Researcher: The target is the exodeoxyribonuclease 7 small subunit from Mycobacterium avium.

Target sequence: MANNKKDEQAAAATPISRLGYEACRDELIEVVRQLEQGGLDLDASLNLWERGEQLAKRCEEHLAGARKRIEDALAAGEADDD

Starting antibody Fv, numbered sequentially along each chain: VH: EVQLVQSGAEVKKPGESLKISCKGSGYTFTSYYIGWVRQMPGKGLEWMGIIFPFLSYKRYSPSFQGQVTISADKSITTAYLQWSSLKASDTAMYYCARAFFDSYLDYWGQGTLVTVSS VL: DIVMTQTPLSSPVTLGQPASISCRSSQSLEDVFGEILLSWLQQRPGQPPRLLIYDASTRASGVPDRFSGSGAGTDFTLKISRVEAEDVGVYYCMQVLEYPHTFGGGTKVEIK

Predicted structure:
């Protein structure tokens, strides 16, 4: 089917896959602030909400990575103790 | 082609205000963070801060927090760096640069020389 | 803040010979996914900086293969295998692991 120009421009929005934790957290805070402020049309609100969901997932990935790093460091320390 | 074109050199006196510009073209402006970097005469590079125009999200280096204002106007694909009251110590070259995500500065403007003297 | 320390301050090099620039960070630049968040920039005389290397070892588009980056943890190196006249300038390392992003003090490469 024919692509909508609006959909193509939305697909060009910044990907999240390499955002650092602080950027993800701070963008998420800003997305929530803008949604709570109101005054956006439906399309703009959905775009922000979808980005917010992706930012939240990326934040969780950072936190899981931090936990794994700690677990790996503790395992390495236990091996040395033997 | 990706271009960042900065406004021309400025000669100012202490206490005057100033707003310099950085116009992006050849890419989707709202899709990339823009960073600002200072280079004092004969010195190295200093990261001043970054802005994401899509959200107007910005982050300053602590050294520049409260000293400058970073902003953007999405409708004319332009980022700004602004002082309310210039000091002689603000004399420097100022660069804008596009960021890869929130990080690496992959395309740079030509620089804006700001000279502040009595 | 992560402190970035570059050595040497100046590197005079004979044309066609190698140059090596060192950068040390005050803490590891590895993120929780294992990426090394370090870049190298080149600033030719009278020009803006240019991205050479990102992720410690990946060349940016259009950068000649005589430039290579290496390192892990806190110690990083930029090498120019055969210095050409156009390589004269100041080279900076830059960490992008955490805010504020910080640069090394720079290393001037010059022809002797």

Modeller: All structures and mutation effects here come from computational prediction, not measurement.

Researcher: Would you expect VH F52N+F101P to loosen the antibody's hold?

Modeller: Yes, the predicted hold loosens, so the starting design remains the baseline. VH F52 lies against target E27 and R51, whereas asparagine only hydrogen-bonds to E27. Proline at VH 101 keeps target R18 and L19 but loses P15 and I16. The new bond probably cannot repay the lost aromatic packing.

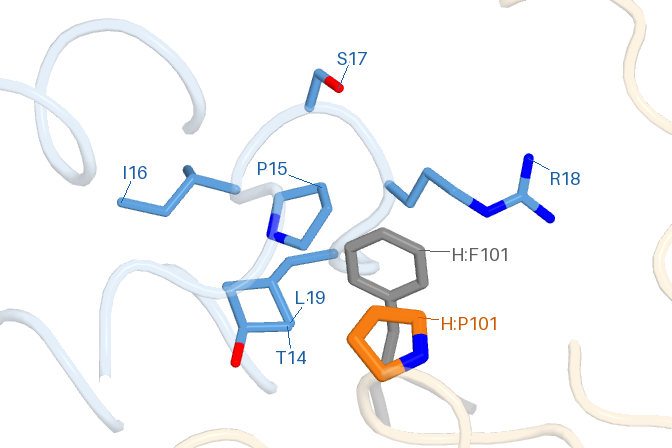
VH F101P beside target P15 to L19, with the old side chain gray, the new one orange and target residues blue. These views use one predicted model apiece and draw its polar contacts as dashes; only those that persist from model to model count as bonds in the text.

Researcher: How would you rate VH Y57F+F101M with VL V32I+E98L?

Modeller: Very harmful, most likely, and no reliable pose emerges. Phenylalanine lacks the hydroxyl with which VH Y57 presumably bonds to target D26. VL V32 sits against target H62, G65 and A66, where isoleucine may crowd the helix, but no single mutation can be blamed.

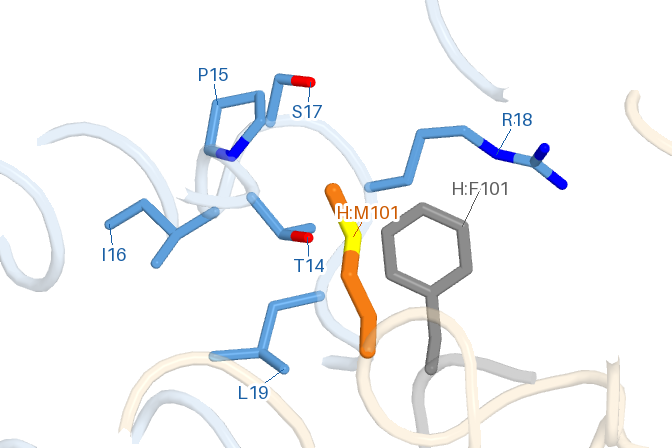
VH F101M with target residues T14 to L19.

Researcher: Does VH S31R+Y33F+D102E with VL F33L give better affinity than the baseline?

Modeller: No, far poorer predicted affinity, with the binding geometry unresolved. In the baseline, VH Y33 hydrogen-bonds to target E27, and VH D102 to the backbone of target G20. Removing the hydroxyl and lengthening the acid could disturb both.

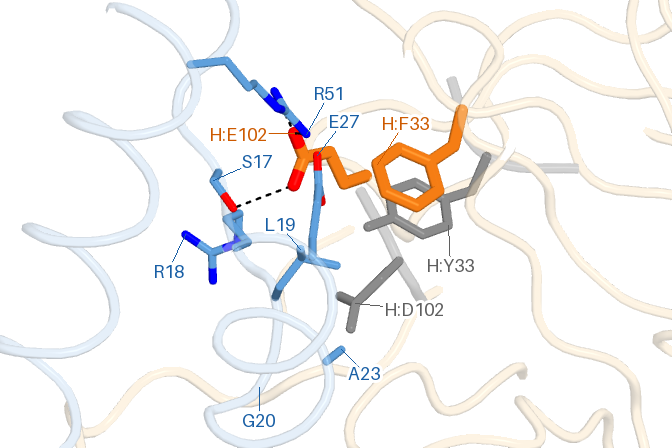
VH D102E+Y33F near target L19, G20, A23 and E27.

Researcher: How does VH T30A+Y33W+F101M with VL D31Q look for binding?

Modeller: Poor; modelled binding deteriorates sharply, and the candidate cannot be placed with confidence. Tryptophan may be too bulky where VH Y33 meets target L19 and E27, while methionine replaces the flat ring against the target's P15 to L19 loop.

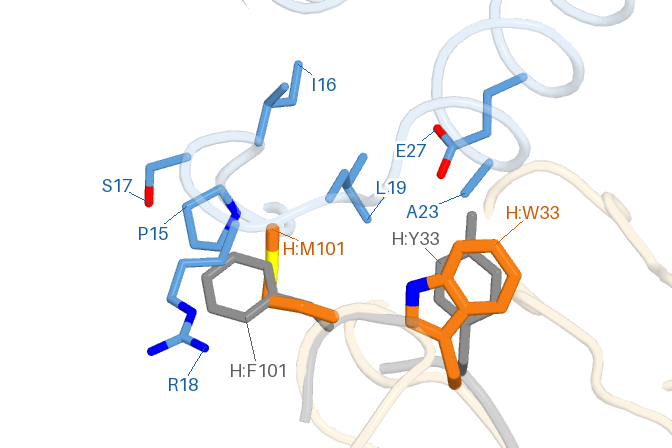
VH F101M+Y33W overlaid on the baseline pose, near target P15, R18, L19 and E27.

Researcher: Is VH S31A+K58I+D102P with VL E35W a tighter or a looser binder?

Modeller: Tighter, by prediction, and it becomes the baseline. VH S31 only grazes target A12, but alanine settles against A12 and A13 and forms a backbone-to-backbone hydrogen bond with A13. VL W35 rests on target R18, which the glutamate hardly reaches; an indole suits arginine's flat, charged end.

These gains may outweigh the losses: VH P102 gives up the bond to target G20, and VH F101 leaves target L19. VH 58 has no steady contact either way.

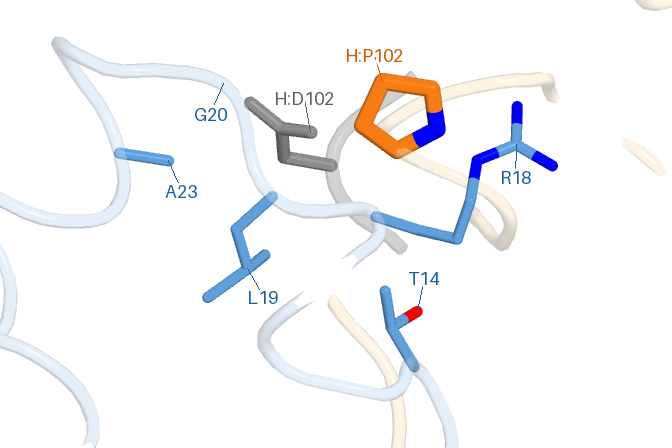
VH D102P beside target R18, L19, G20 and A23.

Researcher: What is the net effect of adding VH A31H+Y57N?

Modeller: A net gain in predicted binding, so both carry forward. VH H31 only brushes target A13 and T14, losing alanine's backbone bond. VH N57 touches target E27 and E30 without tyrosine's bond to D26, and VH R59 loses its salt bridge to target E22. These contacts don't explain the gain.

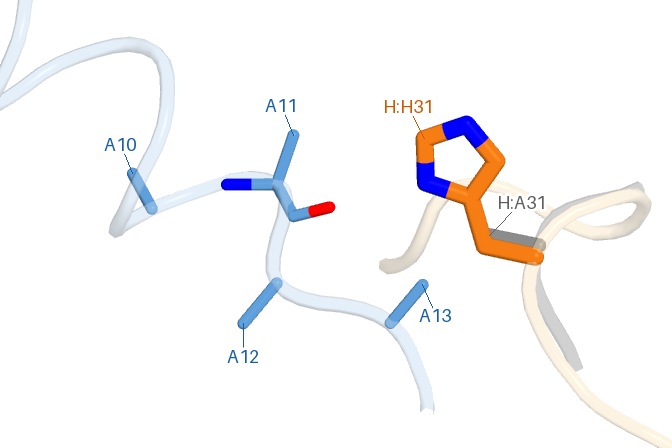
VH A31H alongside target A10 to A13.

Researcher: Would you expect VH H31Y+Y33V+F52Q with VL F33Q to weaken the grip?

Modeller: Yes, the computed grip weakens greatly, leaving no trustworthy pose. The candidate removes the VH Y33 and F52 rings from target E27, and the VL F33 ring from target R58, E61 and H62. Smaller or more polar replacements probably cover these helical surfaces less well.

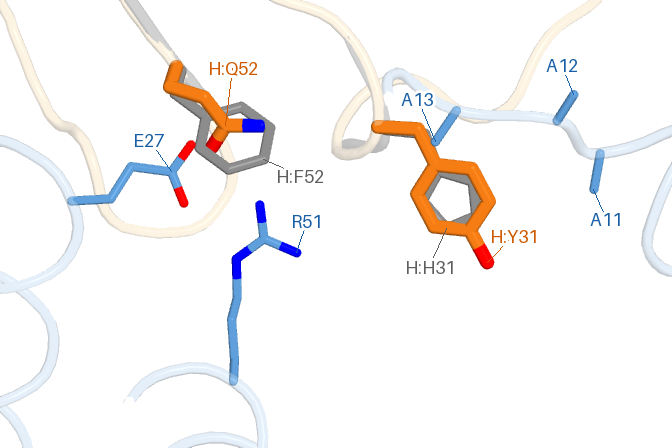
VH H31Y+F52Q overlaid on the baseline pose, near target A11 to A13, E27 and R51.

Researcher: Rate VH F52Y+F100A+F101L with VL F33Y.

Modeller: Strongly harmful, the prediction suggests, with no dependable placement. The tyrosines add hydroxyls that may lack partners at the interface. VH F100 merely skims target T14, but VH F101 lies against target P15 and R18, where leucine may fit differently.

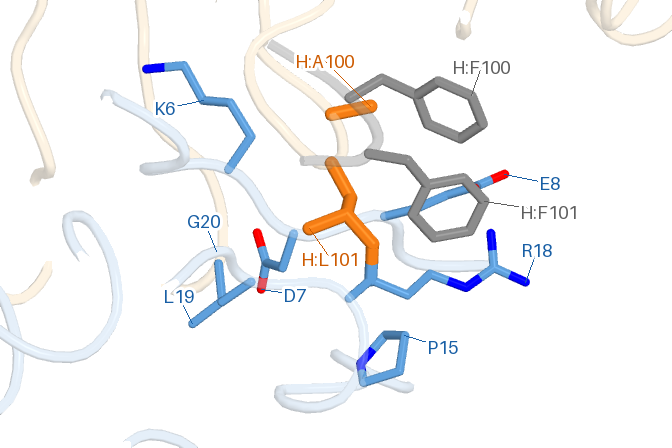
VH F101L+F100A with target D7, P15, R18 and L19.

Researcher: Does VH Y33N with VL D31Q+V32L improve affinity?

Modeller: No, expected affinity is much poorer, and the pose is uncertain. Asparagine is probably too short to reproduce VH Y33's bond to target E27. VL V32 lies close to target G65 and A66, so leucine might displace its loop, including the backbone bond from VL D31 to target R69.

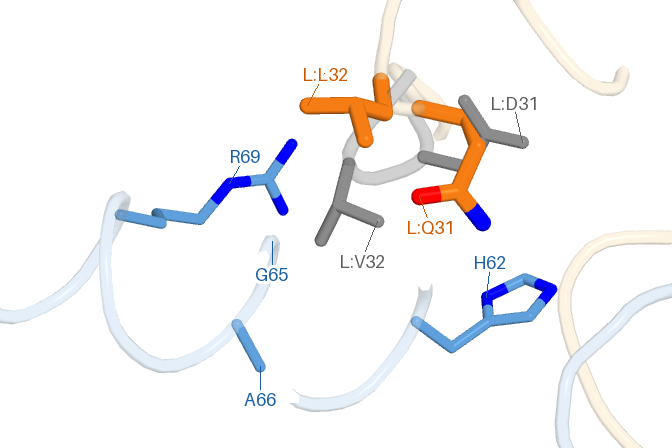
VL V32L+D31Q overlaid on the baseline pose, beside target H62, G65, A66 and R69.

Researcher: How does VH Y32N+Y33P look?

Modeller: Poor; predicted binding falls steeply, without a settled pose. VH Y32 covers target A12 and A13 and bonds to the A12 backbone, while VH Y33 holds target E27. Both rings disappear, and proline may also distort the antibody's backbone.

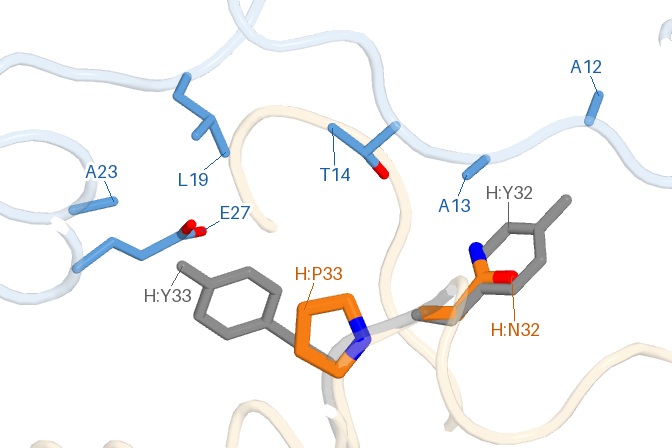
VH Y32N+Y33P overlaid on the baseline pose, near target A12, A13 and E27.

Researcher: Relative to the baseline, is VH N57Y+F101E tighter or looser?

Modeller: Looser in the prediction, so it is dropped. Tyrosine regains its bond to target D26, and VH R59 its bridge to target E22. VH E101 trades phenylalanine's packing against target P15 and R18 for a salt bridge with R18. Most of that looks favorable, so the contacts leave the loss unexplained.

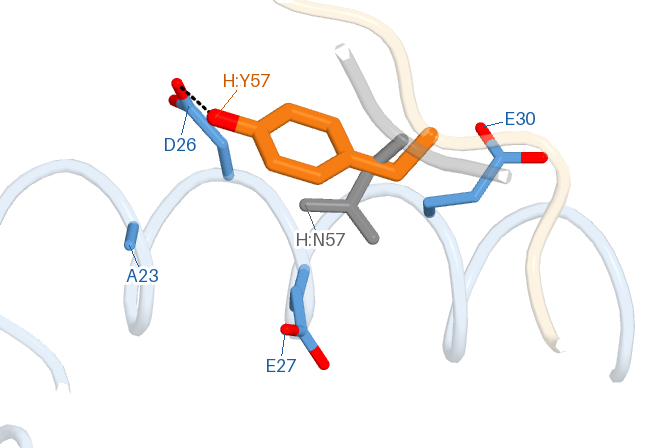
VH N57Y beside target A23, D26, E27 and E30.

Researcher: What is the net effect of VH F52V+N57D?

Modeller: A large net loss in computed binding, with no clear pose. Valine probably cannot span target E27 and R51 as VH F52 does. Aspartate brings negative charge to where VH N57 meets target E27 and E30, which may repel it.

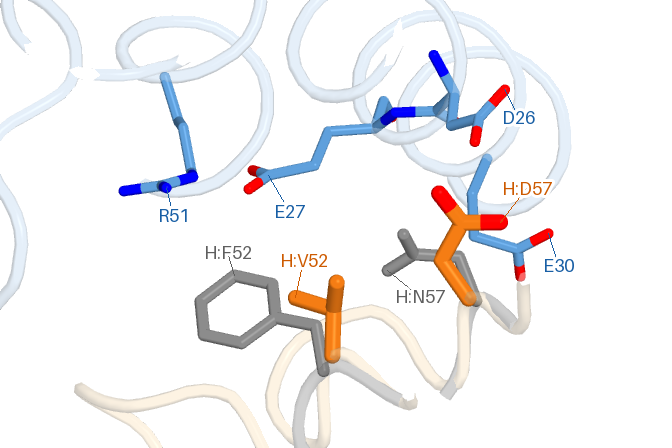
VH N57D+F52V overlaid on the baseline pose, near target D26, E27, E30 and R51.

Researcher: Would VH F54W+L55N loosen the hold?

Modeller: Yes, the modelled hold is far looser, and the new contacts cannot be read reliably. VH F54 rests against target L48 and R51, and VH L55 against target E27 and V31. This partly hydrophobic patch may reject the larger ring, the polar amide or both.

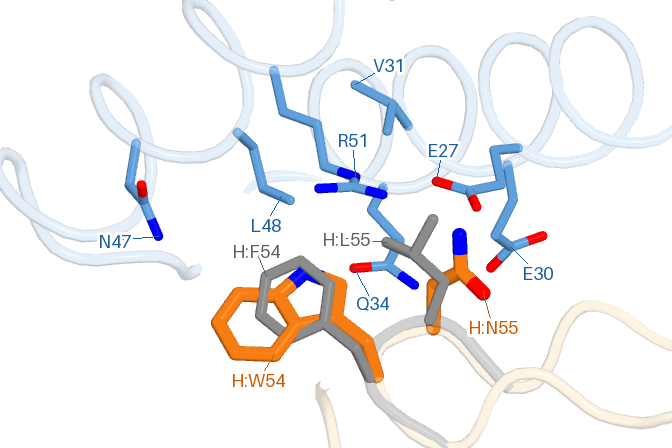
VH F54W+L55N overlaid on the baseline pose, beside target E27, V31, L48 and R51.

Researcher: How do you rate VH F52S+F54Y+A99L with VL D55F?

Modeller: Most likely very harmful; no convincing complex is predicted. Serine removes the VH F52 ring, and phenylalanine cannot make VL D55's salt bridge to target R18. Either could matter, as could the added bulk at VH 54 and 99.

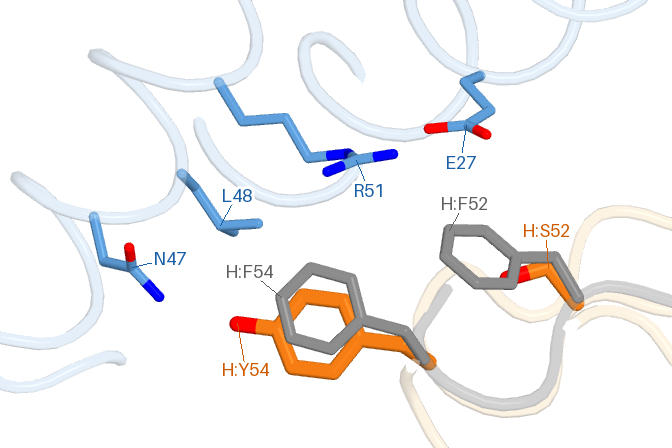
VH F54Y+F52S overlaid on the baseline pose, near target E27, L48 and R51.

Researcher: Does VH T28L+F52L+N57D with VL F33Y beat the baseline's affinity?

Modeller: No, predicted affinity is far poorer, and the placement is doubtful. VH T28 has no steady contact to lose. Leucine keeps VH 52 hydrophobic but lacks a flat face, and VH D57 would again face the target's acids. Their effects cannot be separated from that of the added VL hydroxyl.

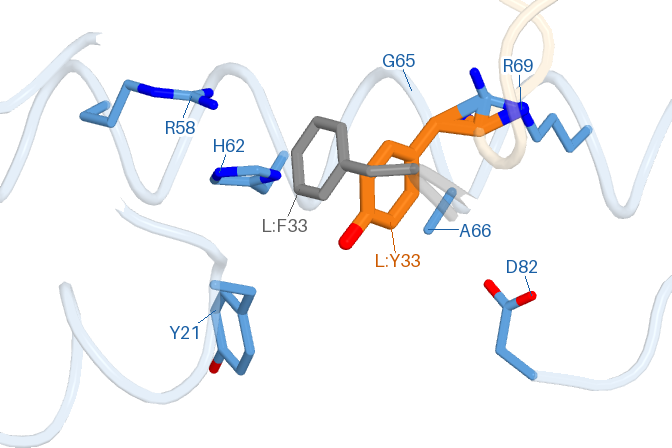
VL F33Y with target R58, H62, G65 and A66.

Researcher: How does VH H31A+F101E+S103V look for binding?

Modeller: Promising: predicted binding improves, making this the baseline. VH A31 nestles against target A10 and A11, and its backbone bonds to T14. VH E101 both lies along target R18 and forms a salt bridge with it, and VH V103 also reaches R18, where serine has no steady contact.

Elsewhere, VH T28, F52 and F54 gain target D7, T14 and A11 respectively, though some contacts lapse, including VH F54 with target R51. Enclosing that R18 side chain plausibly helps, but VH F101E also appears in a losing candidate, so its value may depend on its companions.

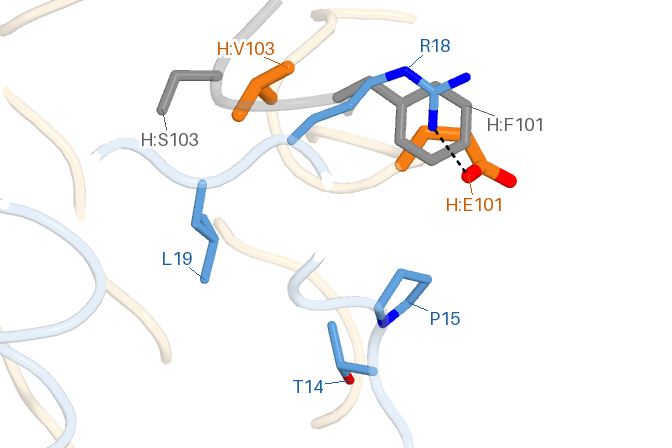
VH F101E+S103V beside target T14, P15, R18 and L19.

Researcher: Is VH F52S+F54Y with VL W35E tighter or looser than that?

Modeller: Much looser, as modelled, and the pose shifts. VH S52 loses target T14 and scarcely reaches E27. VH Y54 meets target A13 and R51 instead of A11, A12 and L48. VL E35 loses tryptophan's contact with target S17 and R18, including the bond to the S17 backbone. Lost aromatic packing is a plausible cause.

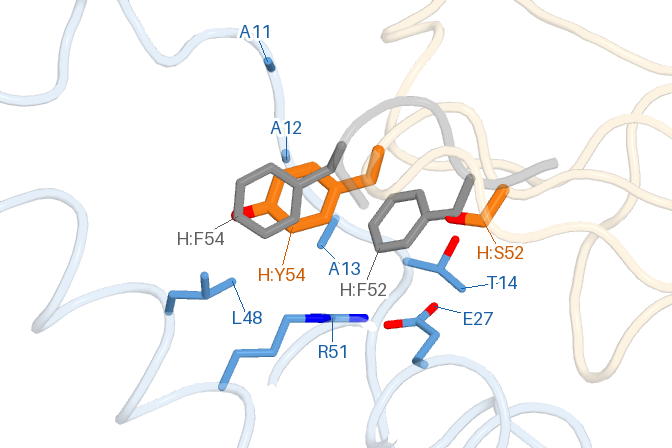
VH F54Y+F52S near target A11 to T14, E27, L48 and R51.

Researcher: What is the net effect of VH F52E+E101Y with VL F33I+L37Y?

Modeller: A large predicted loss, with no credible pose. VH E52 would put an acid beside target E27. VH Y101 forfeits the salt bridge to target R18, which VL Y37 might also crowd, and VL I33 removes the ring against target R58, E61 and H62.

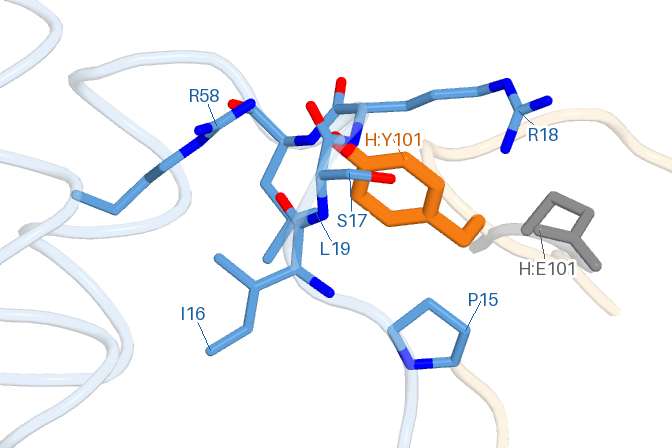
VH E101Y overlaid on the baseline pose, near target P15 to L19 and R58.

Researcher: Which design comes out best?

Modeller: The one carrying VH S31A+Y57N+K58I+F101E+D102P+S103V and VL E35W. It is predicted to bind far better than the start, with a confidently modelled interface.

Its sequence: VH: EVQLVQSGAEVKKPGESLKISCKGSGYTFTAYYIGWVRQMPGKGLEWMGIIFPFLSNIRYSPSFQGQVTISADKSITTAYLQWSSLKASDTAMYYCARAFEPVYLDYWGQGTLVTVSS VL: DIVMTQTPLSSPVTLGQPASISCRSSQSLEDVFGWILLSWLQQRPGQPPRLLIYDASTRASGVPDRFSGSGAGTDFTLKISRVEAEDVGVYYCMQVLEYPHTFGGGTKVEIK

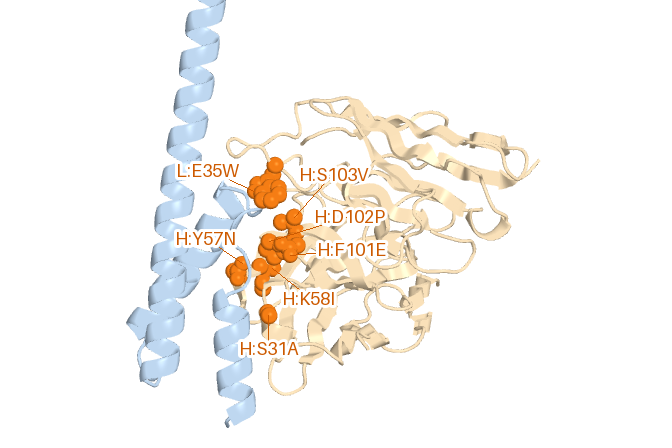
The final complex, with the target pale blue, the binder pale orange and side chains that differ from the start as orange spheres.

Researcher: What does this target want from a binder?

Modeller: The predictions favor surrounding target R18, with acids at VH 101 and VL 55 and packing from VH V103, VH Y104, VL W35 and VL L37. Nearby, VH P102 fits against target T14, P15 and L19, and a small VH A31 suits the target's alanine-rich stretch, although histidine there also appears in an improved candidate.

On the helices, they favor keeping VH Y33 bonded to target E27, phenylalanines at VH 52, VH 54 and VL 33, and leucine at VH 55 against target V31. A neutral VH N57 suits the target's acidic D26 and E27, with VH R59 bridging to D26, while a compact VL V32 sits by target G65.

They argue against acids at VH 52 or 57 and against replacing those aromatic residues, even conservatively. Every candidate altering VH 33, 52 or 54, or VL 33, fares worse, though each carries several mutations, so the individual contributions remain inferred.